Walking an antibody across the C-terminal domain of an AMP-binding enzyme

The target is an AMP-binding enzyme C-terminal domain-containing protein from Mesangiospermae: MGSLSAPTNSLGFGQVSSVEIERICNGVDKNVVETAAIGVPSPGGGPEQLVIAVVLKDLGNTKADLNQLKISFNSAVQKKLNPLFRVSQVLPLSSLPRTATNKVMRRVLRQQFDQNSRL
The starting binder is an antibody Fv, with heavy and light chains each numbered sequentially: VH: QVQLVQSGAEVKKPGASVKLSCKASGFTFTDYFMSWVRQAPGQGLEWMGEIDPEKGKTNYAQKFQGRVTITADTSTSTAYMELSSLRSEDTAVYYCARTKVTGELPDNYGYLTYMDSWGQGTLVTVSS VL: DIQMTQSPSSLSASVGDKVTITCHASQGILDFLAWYQQKPGKAPKPLIYAASNLQSGVPSRFSGGGSGADYTLTISSLQPEDFATYYCQQYASKTRTFGQGTKVEIK

Predicted starting complex, target first:
């Protein structure tokens, strides 16, 4: 089971399972098919940013629709896990990257998103 | 119906500037980004940059950084692109395109965007 | 910038043929890929976003596939109105880059 570092503060480190975050986010909206939670390095060297990759049922979401989903994910994660958590970004994907045995490849997703973000 | 109507053809001398316009209708202007893409005669498409009309934030291709300025006027639903220090290689058809945002990069570095409606194009000819 | 390379640069085909165009990215792009169709003298027309999602009004003979760094556009049964130039475009990074285009011509 993968782990994701939460944004830290003066209270110390929090470690939360990606699976727990994903379970919470999967229940937020009926348009959500599945999610993957990843931590992405901050460009300035601060705490990792929590990114929720999401596969949606309905296509053609507007900027406003995606912002509302981000707000809903934040609300759910803050209420059910930790009020100091912040979902920094929502990343709609057509599908999640998977191994030949159908396991979500969170490390590949994080690595590729981080590399692409720097270009 | 979504429409992007661009300004008319321009003929310029090297060293001049050109400012093109793109009038949008049929959608909420501030819900979308606007992009500019050019195409030299017989050549492929080349992305120049984009703007968030709501916030005025721009993102330019490295090649055009320092020469291109993209602006938007939300009161008239019009995007503009100005290209300075024109050269003969800048002869091209310039397109504006309505641009849908599908995600954000970290720390507001940028956005994940693609174009879902295009203007008719404006020919800019740069010749001595 | 993420470089996009299309193959072939051009092809000749007959009405009814299956046509496949490939697009290779210089690194993985997480399916952040769009396809556009352009006819001579006209603006590009959007076909596909997110590698495989058809834009509204695009005929079902068009399909997109692939993953990672390698993507395809397929036309299952070429129609007379499909003779055009096709471009892929990545939107996985701070900038957008297009492939160089693939011209589909009547045989």
């Amino acid at each position: 089971m993968g782990s994701l570092s939460a944004p830290t503060n003066s209270l110390g480190f929090g470690q939360v399972s990606s699976v727990e975050i994903e379970r919470i986010c999967n229940g937020v909206d009926k348009n959500v098919v599945e999610t993957a939670a990843i931590g992405v390095p901050s460009p300035g060297g601060g705490p990792e940013q929590l990114v929720i990759a999401v596969v949606l049922k309905d296509l053609g979401n507007t900027k406003a629709d995606l912002n509302q989903l981000k707000i809903s994910f934040n609300s759910a994660v803050q209420k059910k896990l930790n009020p100091l958590f912040r979902v920094s970004q929502v990343l709609p994907l057509s599908s999640l990257p998977r191994t030949a045995t159908n396991k979500v490849m969170r490390r590949v997703l994080r690595q590729q998103f981080d590399q692409n973000s720097r270009l | 119906q979504v429409q992007l109507v661009q300004s008319g053809a321009e003929v310029k001398k090297p060293g001049a500037s050109v400012k093109l316009s793109c009038k949008a209708s049929g959608f909420t202007f501030t819900d979308y980004f606007m992009s500019w893409v050019r195409q030299a005669p017989g050549q492929g498409l080349e992305w120049m940059g984009e703007i968030d009309p709501e916030k005025g934030k721009t993102n330019y291709a490295q090649k055009f950084q320092g020469r291109v300025t993209i602006t938007a006027d939300t009161s008239t639903s019009t995007a503009y692109m100005e290209l300075s220090s024109l050269r003969s290689e800048d002869t091209a058809v310039y397109y504006c395109a309505r641009t849908k945002v599908t995600g954000e990069l970290p720390d507001n570095y940028g956005y994940l965007t693609y174009m879902d409606s295009w203007g008719q194009g404006t020919l800019v000819t740069v010749s001595s | 910038d993420i470089q996009m390379t299309q193959s072939p640069s051009s092809l000749s085909a007959s009405v009814g043929d299956k046509v496949t165009i490939t697009c290779h990215a210089s690194q993985g792009i997480l399916d952040f890929l769009a396809w556009y169709q352009q006819k001579p003298g006209k603006a590009p027309k959007p076909l596909i976003y997110a590698a495989s999602n058809l834009q509204s009004g695009v005929p079902s003979r068009f399909s997109g596939g692939g993953s990672g760094a390698d993507y395809t556009l397929t036309i299952s049964s070429l129609q007379p109105e499909d003779f055009a130039t096709y471009y892929c475009q990545q939107y996985a990074s701070k900038t957008r880059t297009f492939g160089q285009g693939t011209k589909v011509e009547i045989k």
Structures and changes in binding alike are computer predictions here; none of them has been measured.

The first variant, heavy E104L / light K94R, touches two loops. Heavy E104, in CDR-H3, forms a salt bridge with target K70. Light K94, in CDR-L3, pairs backbone to backbone with target L119 and also rests against it. Affinity annotation (heavy E104L / light K94R): a predicted decline from the best design so far, so both substitutions are dropped. The model places neither new side chain reliably. Leucine has no charge to offer K70, which may contribute, but the pair cannot be separated.

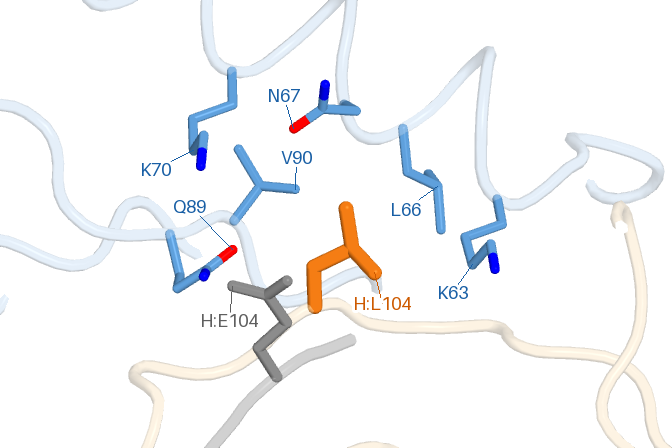
Heavy E104L, with target residues K63, L66, N67, K70, Q89 and V90; the old side chain is gray, the new one orange and the target blue. In every panel, a dashed line is a polar contact in that particular model; a bond that most other predictions lack is treated as absent in the text.

Next comes heavy D107E, a single substitution in CDR-H3, where D107 lies against target P43. In this model, D107E renders the binder much less sticky toward the target, and D107 stays. No dependable contact is predicted for the glutamate. Because the charge is unchanged, the extra length is the likelier problem.

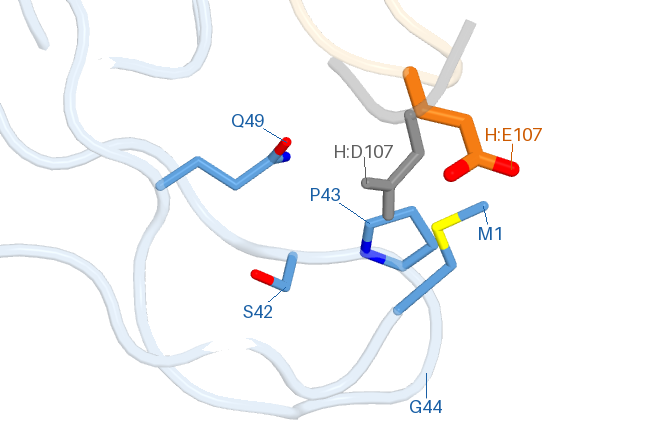
Heavy D107E, with target residues M1, S42, P43, G44 and Q49.

Heavy V101I / light F32R pairs CDR-H3 with CDR-L1. Heavy V101 packs against target K63, while light F32 covers target L91 and L93. Introducing heavy V101I / light F32R is predicted to lower binding to the target by a large margin, and neither is kept. The new contacts are unresolved. A charged arginine is a poor match for two leucines, though the isoleucine may share the blame.

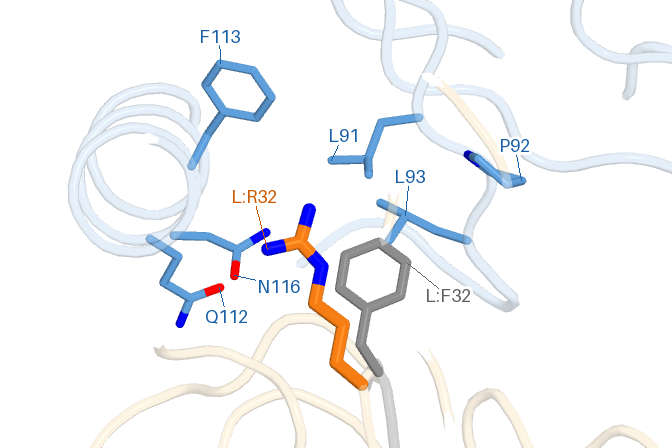
Light F32R, with target residues L91, P92, L93, Q112, F113 and N116.

Heavy K100Y / heavy Y109Q changes two CDR-H3 positions. The side chain of K100 hydrogen-bonds to the backbone of target G60 and packs there; Y109 sits against target P43. The K100Y / Y109Q variant is predicted to bind the target far worse, so the best design so far is unchanged. Neither new residue has a trustworthy position. Tyrosine lacks lysine's long, charged side chain, which may cost the contact at G60, but this result alone cannot divide the loss.

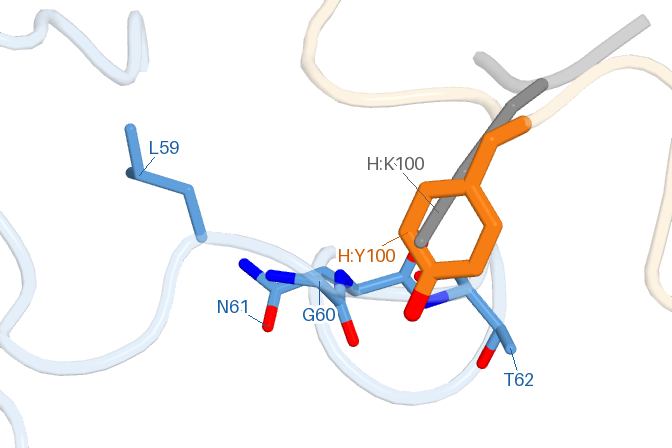
Heavy K100Y, with target residues L59, G60, N61 and T62.

In the light chain, Y49H / S93T alters a framework residue and a CDR-L3 residue. Y49 packs on target L59, and S93 on target N116 and L119. Within the binder, the Y49H / S93T change sharply decreases its predicted affinity for the target, and both are discarded. The model gives no clear picture of the replacements. Histidine is more polar than tyrosine and so perhaps less suited to L59; the threonine's part is unknown.

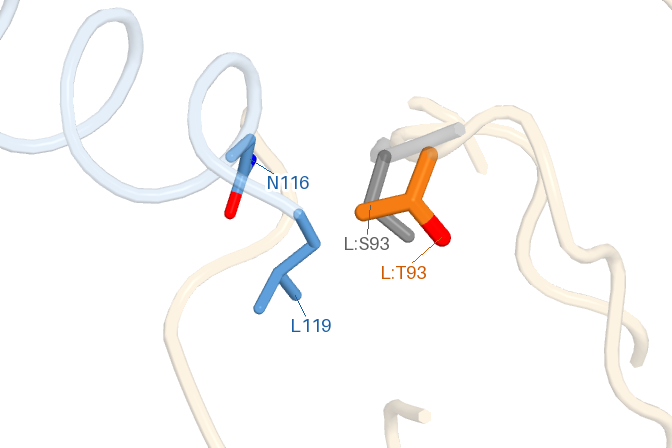
Light S93T, with target residues N116 and L119.

Heavy Y109Q / light Y49F returns to two positions already seen. Heavy Y109 still lies on target P43, and light Y49 on target L59. It seems that Y109Q / Y49F, when placed in the best design so far, is favorable to predicted binding, and both substitutions are carried forward. Q109 keeps the contact with P43, and F49 keeps the one with L59, while light A92 loses its contact with target N116. Phenylalanine retains the aromatic ring without the polar hydroxyl, which may suit a leucine, but the contacts do not really explain the gain.

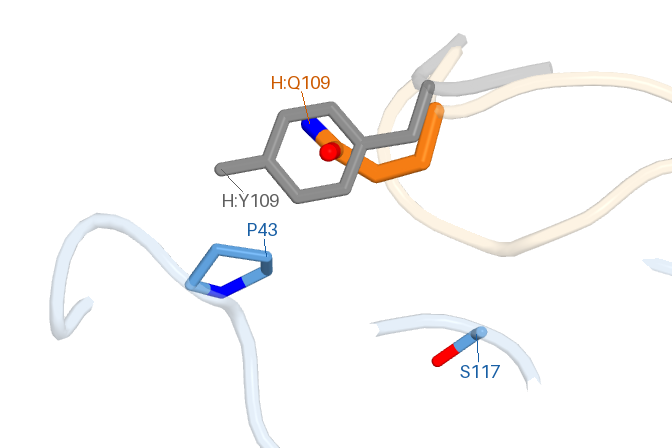
Heavy Y109Q, with target residues P43 and S117.

Heavy E104Y / heavy P106F works on the tip of CDR-H3. In the updated design, E104 only grazes target K70, Q89 and F113, whereas P106 packs on target V40, F113 and S117. Affinity annotation (heavy E104Y / P106F): a large predicted decline from the best design so far, so neither is adopted. The new rings have no settled placement. Both are bulkier than what they replace, and crowding is a reasonable suspicion.

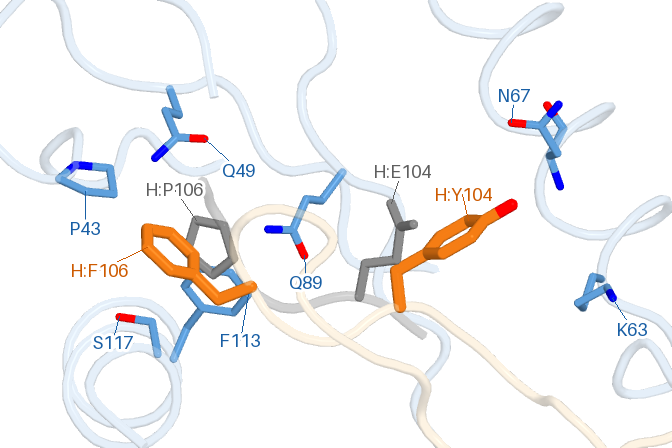
Heavy P106F and E104Y, with target residues P43, Q49, K63, N67, Q89, F113 and S117.

Heavy P106I / light G28A tries P106 again, with its contacts on target V40, F113 and S117, and adds a CDR-L1 position. Light G28 hydrogen-bonds through its backbone to target Q112 and N116. In this model, P106I / G28A renders the binder far less sticky toward the target, and the design reverts. Contacts for the new residues cannot be read with confidence. Isoleucine is as greasy as proline but lacks its rigid ring, which may matter; the added methyl at G28 could also interfere.

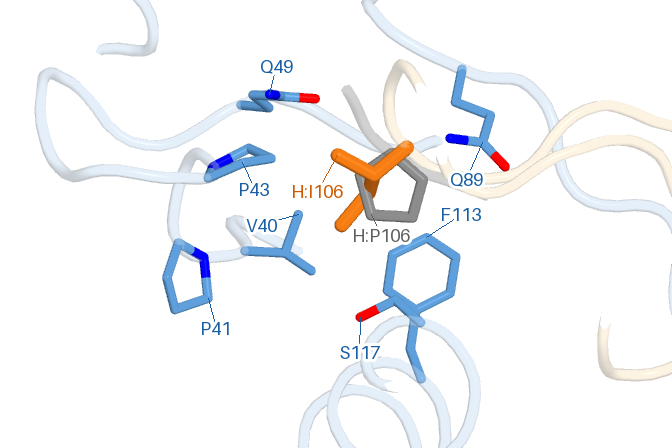
Heavy P106I, with target residues V40, P41, P43, Q49, Q89, F113 and S117.

Heavy T30S / heavy D31S moves to CDR-H1, where both residues make only slight contact with target K63. Introducing T30S / D31S is predicted to lower binding to the target greatly, and both are rejected. No firm contacts replace the old ones. D31S removes a negative charge near a lysine, a plausible cost, yet such faint contacts do not account for so large a drop.

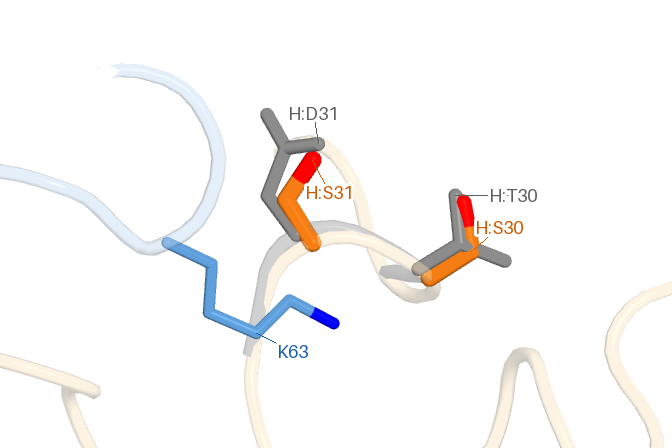
Heavy D31S and T30S, laid onto the earlier design's pose, with target residue K63.

Light L30R is a single substitution in CDR-L1, where L30 packs on target L109, Q112 and F113. The L30R variant is predicted to bind the target far worse, and L30 remains. The arginine has no reliable pose. Putting a charge where leucine meets L109 and F113 probably forfeits hydrophobic contact.

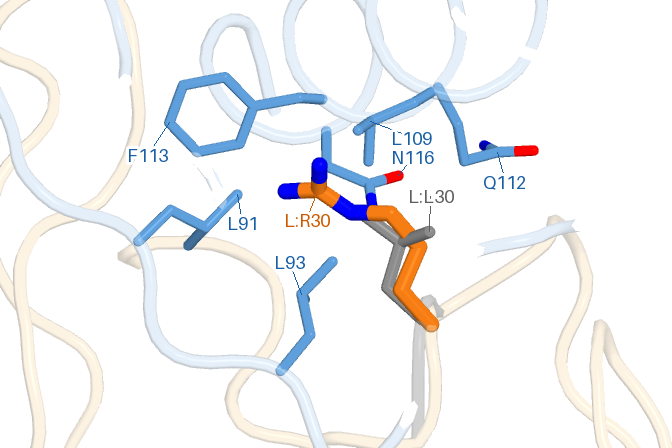
Light L30R, laid onto the earlier design's pose, with target residues L91, L93, L109, Q112, F113 and N116.

Heavy P106E changes the CDR-H3 proline alone, at its contacts with target V40, F113 and S117. Within the binder, the P106E change greatly decreases its predicted affinity for the target, so P106 is retained. The glutamate's contacts are left undefined. A charge beside V40 and F113 is likely unwelcome, and here no second substitution clouds the result.

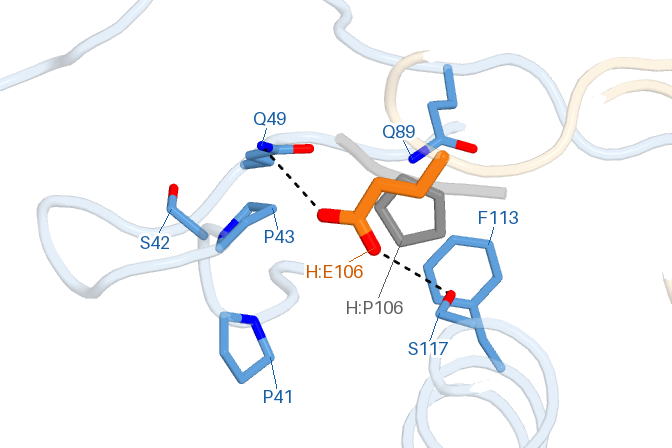
Heavy P106E, with target residues P41, S42, P43, Q49, Q89, F113 and S117.

Heavy G103Y, also in CDR-H3, replaces a glycine that just brushes target L66 and P92. It seems that G103Y, when placed in the best design so far, is strongly unfavorable to predicted binding, and the glycine stays. The model does not settle where the tyrosine goes. A large side chain may simply not fit where there was none.

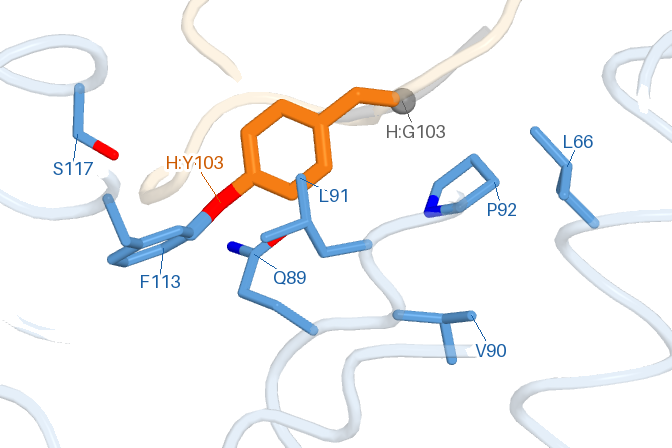
Heavy G103Y, with target residues L66, Q89, V90, L91, P92, F113 and S117.

Heavy L105F is another single CDR-H3 substitution; L105 packs on target F113 and S117. Affinity annotation (heavy L105F): a large predicted improvement over the best design so far, and F105 is carried forward. F105 holds both contacts and adds target N116. Nearby, heavy E104 now packs on target Q89, and heavy P106 gains target Q49 and Q89 while losing S117. The larger aromatic surface facing F113 is a likely reason.

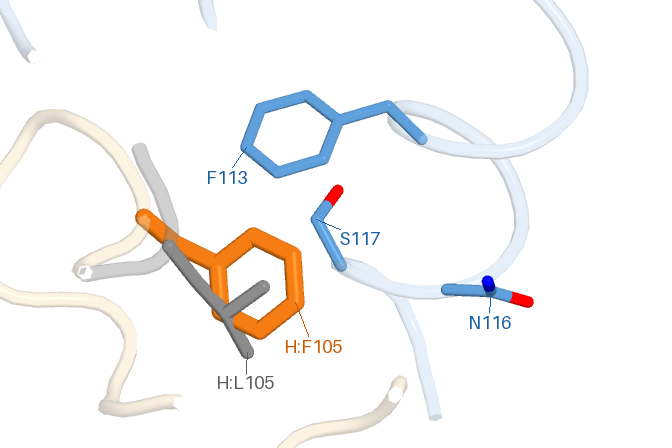
Heavy L105F, with target residues F113, N116 and S117.

Heavy E104M / heavy F105L starts from that design. E104 now hydrogen-bonds to target Q89 and packs on it, while F105 packs on target F113, N116 and S117. In this model, E104M / F105L renders the binder far less sticky toward the target, and both are dropped. Neither side chain is confidently placed. Since F105L undoes the previous substitution, losing the aromatic ring probably matters; methionine's share is unknown.

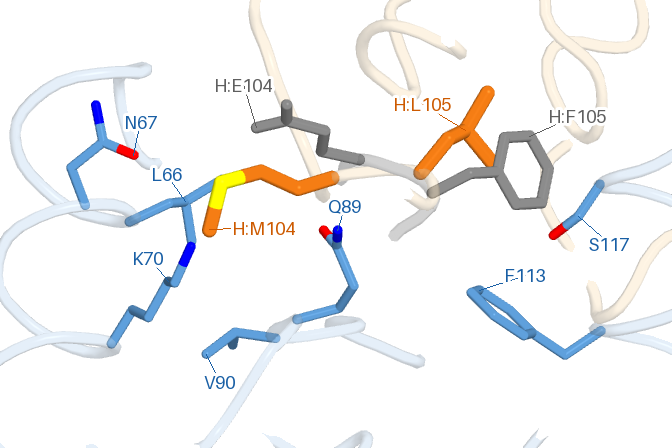
Heavy F105L and E104M, with target residues L66, N67, K70, Q89, V90, F113 and S117.

Light D31G / light F32L alters neighbors in CDR-L1. D31 hydrogen-bonds to target S94, and F32 packs on target L91 and L93. Introducing D31G / F32L is predicted to raise binding to the target, and both are kept. G31 makes no steady contact and L32 touches only L93, but the backbone of light A50 now hydrogen-bonds to S94, light N53 packs on target L59, and light K94 pairs by backbone with L119. Heavy D52 loses its salt bridge with target K63. Leucine stays hydrophobic against L93, though the contacts do not show which substitution helps.

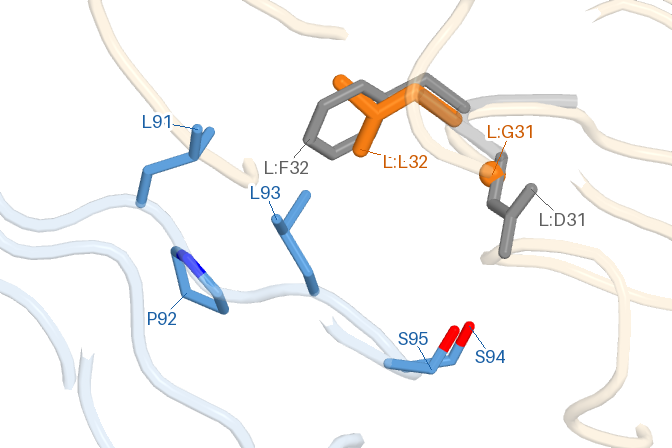
Light F32L and D31G, with target residues L91, P92, L93, S94 and S95.

This last variant is the overall best, predicted to bind far better than the start. It carries heavy L105F and Y109Q with light D31G, F32L and Y49F: VH: QVQLVQSGAEVKKPGASVKLSCKASGFTFTDYFMSWVRQAPGQGLEWMGEIDPEKGKTNYAQKFQGRVTITADTSTSTAYMELSSLRSEDTAVYYCARTKVTGEFPDNQGYLTYMDSWGQGTLVTVSS VL: DIQMTQSPSSLSASVGDKVTITCHASQGILGLLAWYQQKPGKAPKPLIFAASNLQSGVPSRFSGGGSGADYTLTISSLQPEDFATYYCQQYASKTRTFGQGTKVEIK

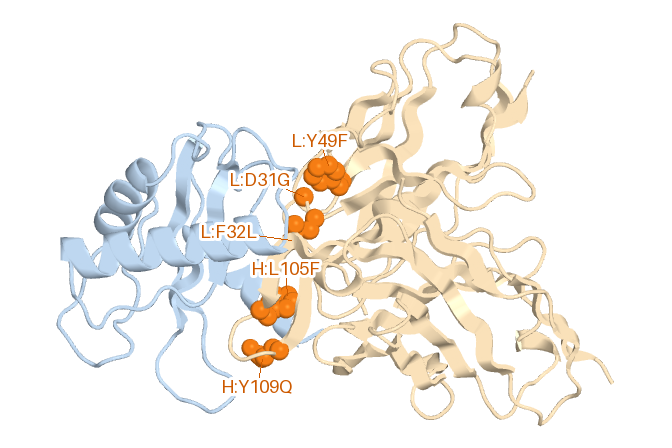
The whole final complex, with the target pale blue, the binder pale orange and the side chains that differ from the start as orange spheres.

For this target, the predictions favor a CDR-H3 that meets F113, N116 and S117 with an aromatic residue at heavy 105. They favor proline at heavy 106, where phenylalanine, isoleucine and glutamate all accompany large losses, and glutamate does so alone. Heavy 107 is best left as aspartate, and heavy 103 as glycine. An acid at heavy 104 and lysine at heavy 100 look worth keeping, but their replacements were tried only in pairs. Heavy 109 accepts glutamine against P43, at least alongside light Y49F. In the light chain, position 30 calls for a hydrophobic residue such as leucine against L109 and F113, and not arginine. Position 32 seems to want a hydrophobic side chain near L93, and position 49 an aromatic one on L59, though both rest on paired substitutions. In short, the predictions advise against placing charge on the greasy patches, adding bulk to the tight parts of CDR-H3, or disturbing several contacts at once.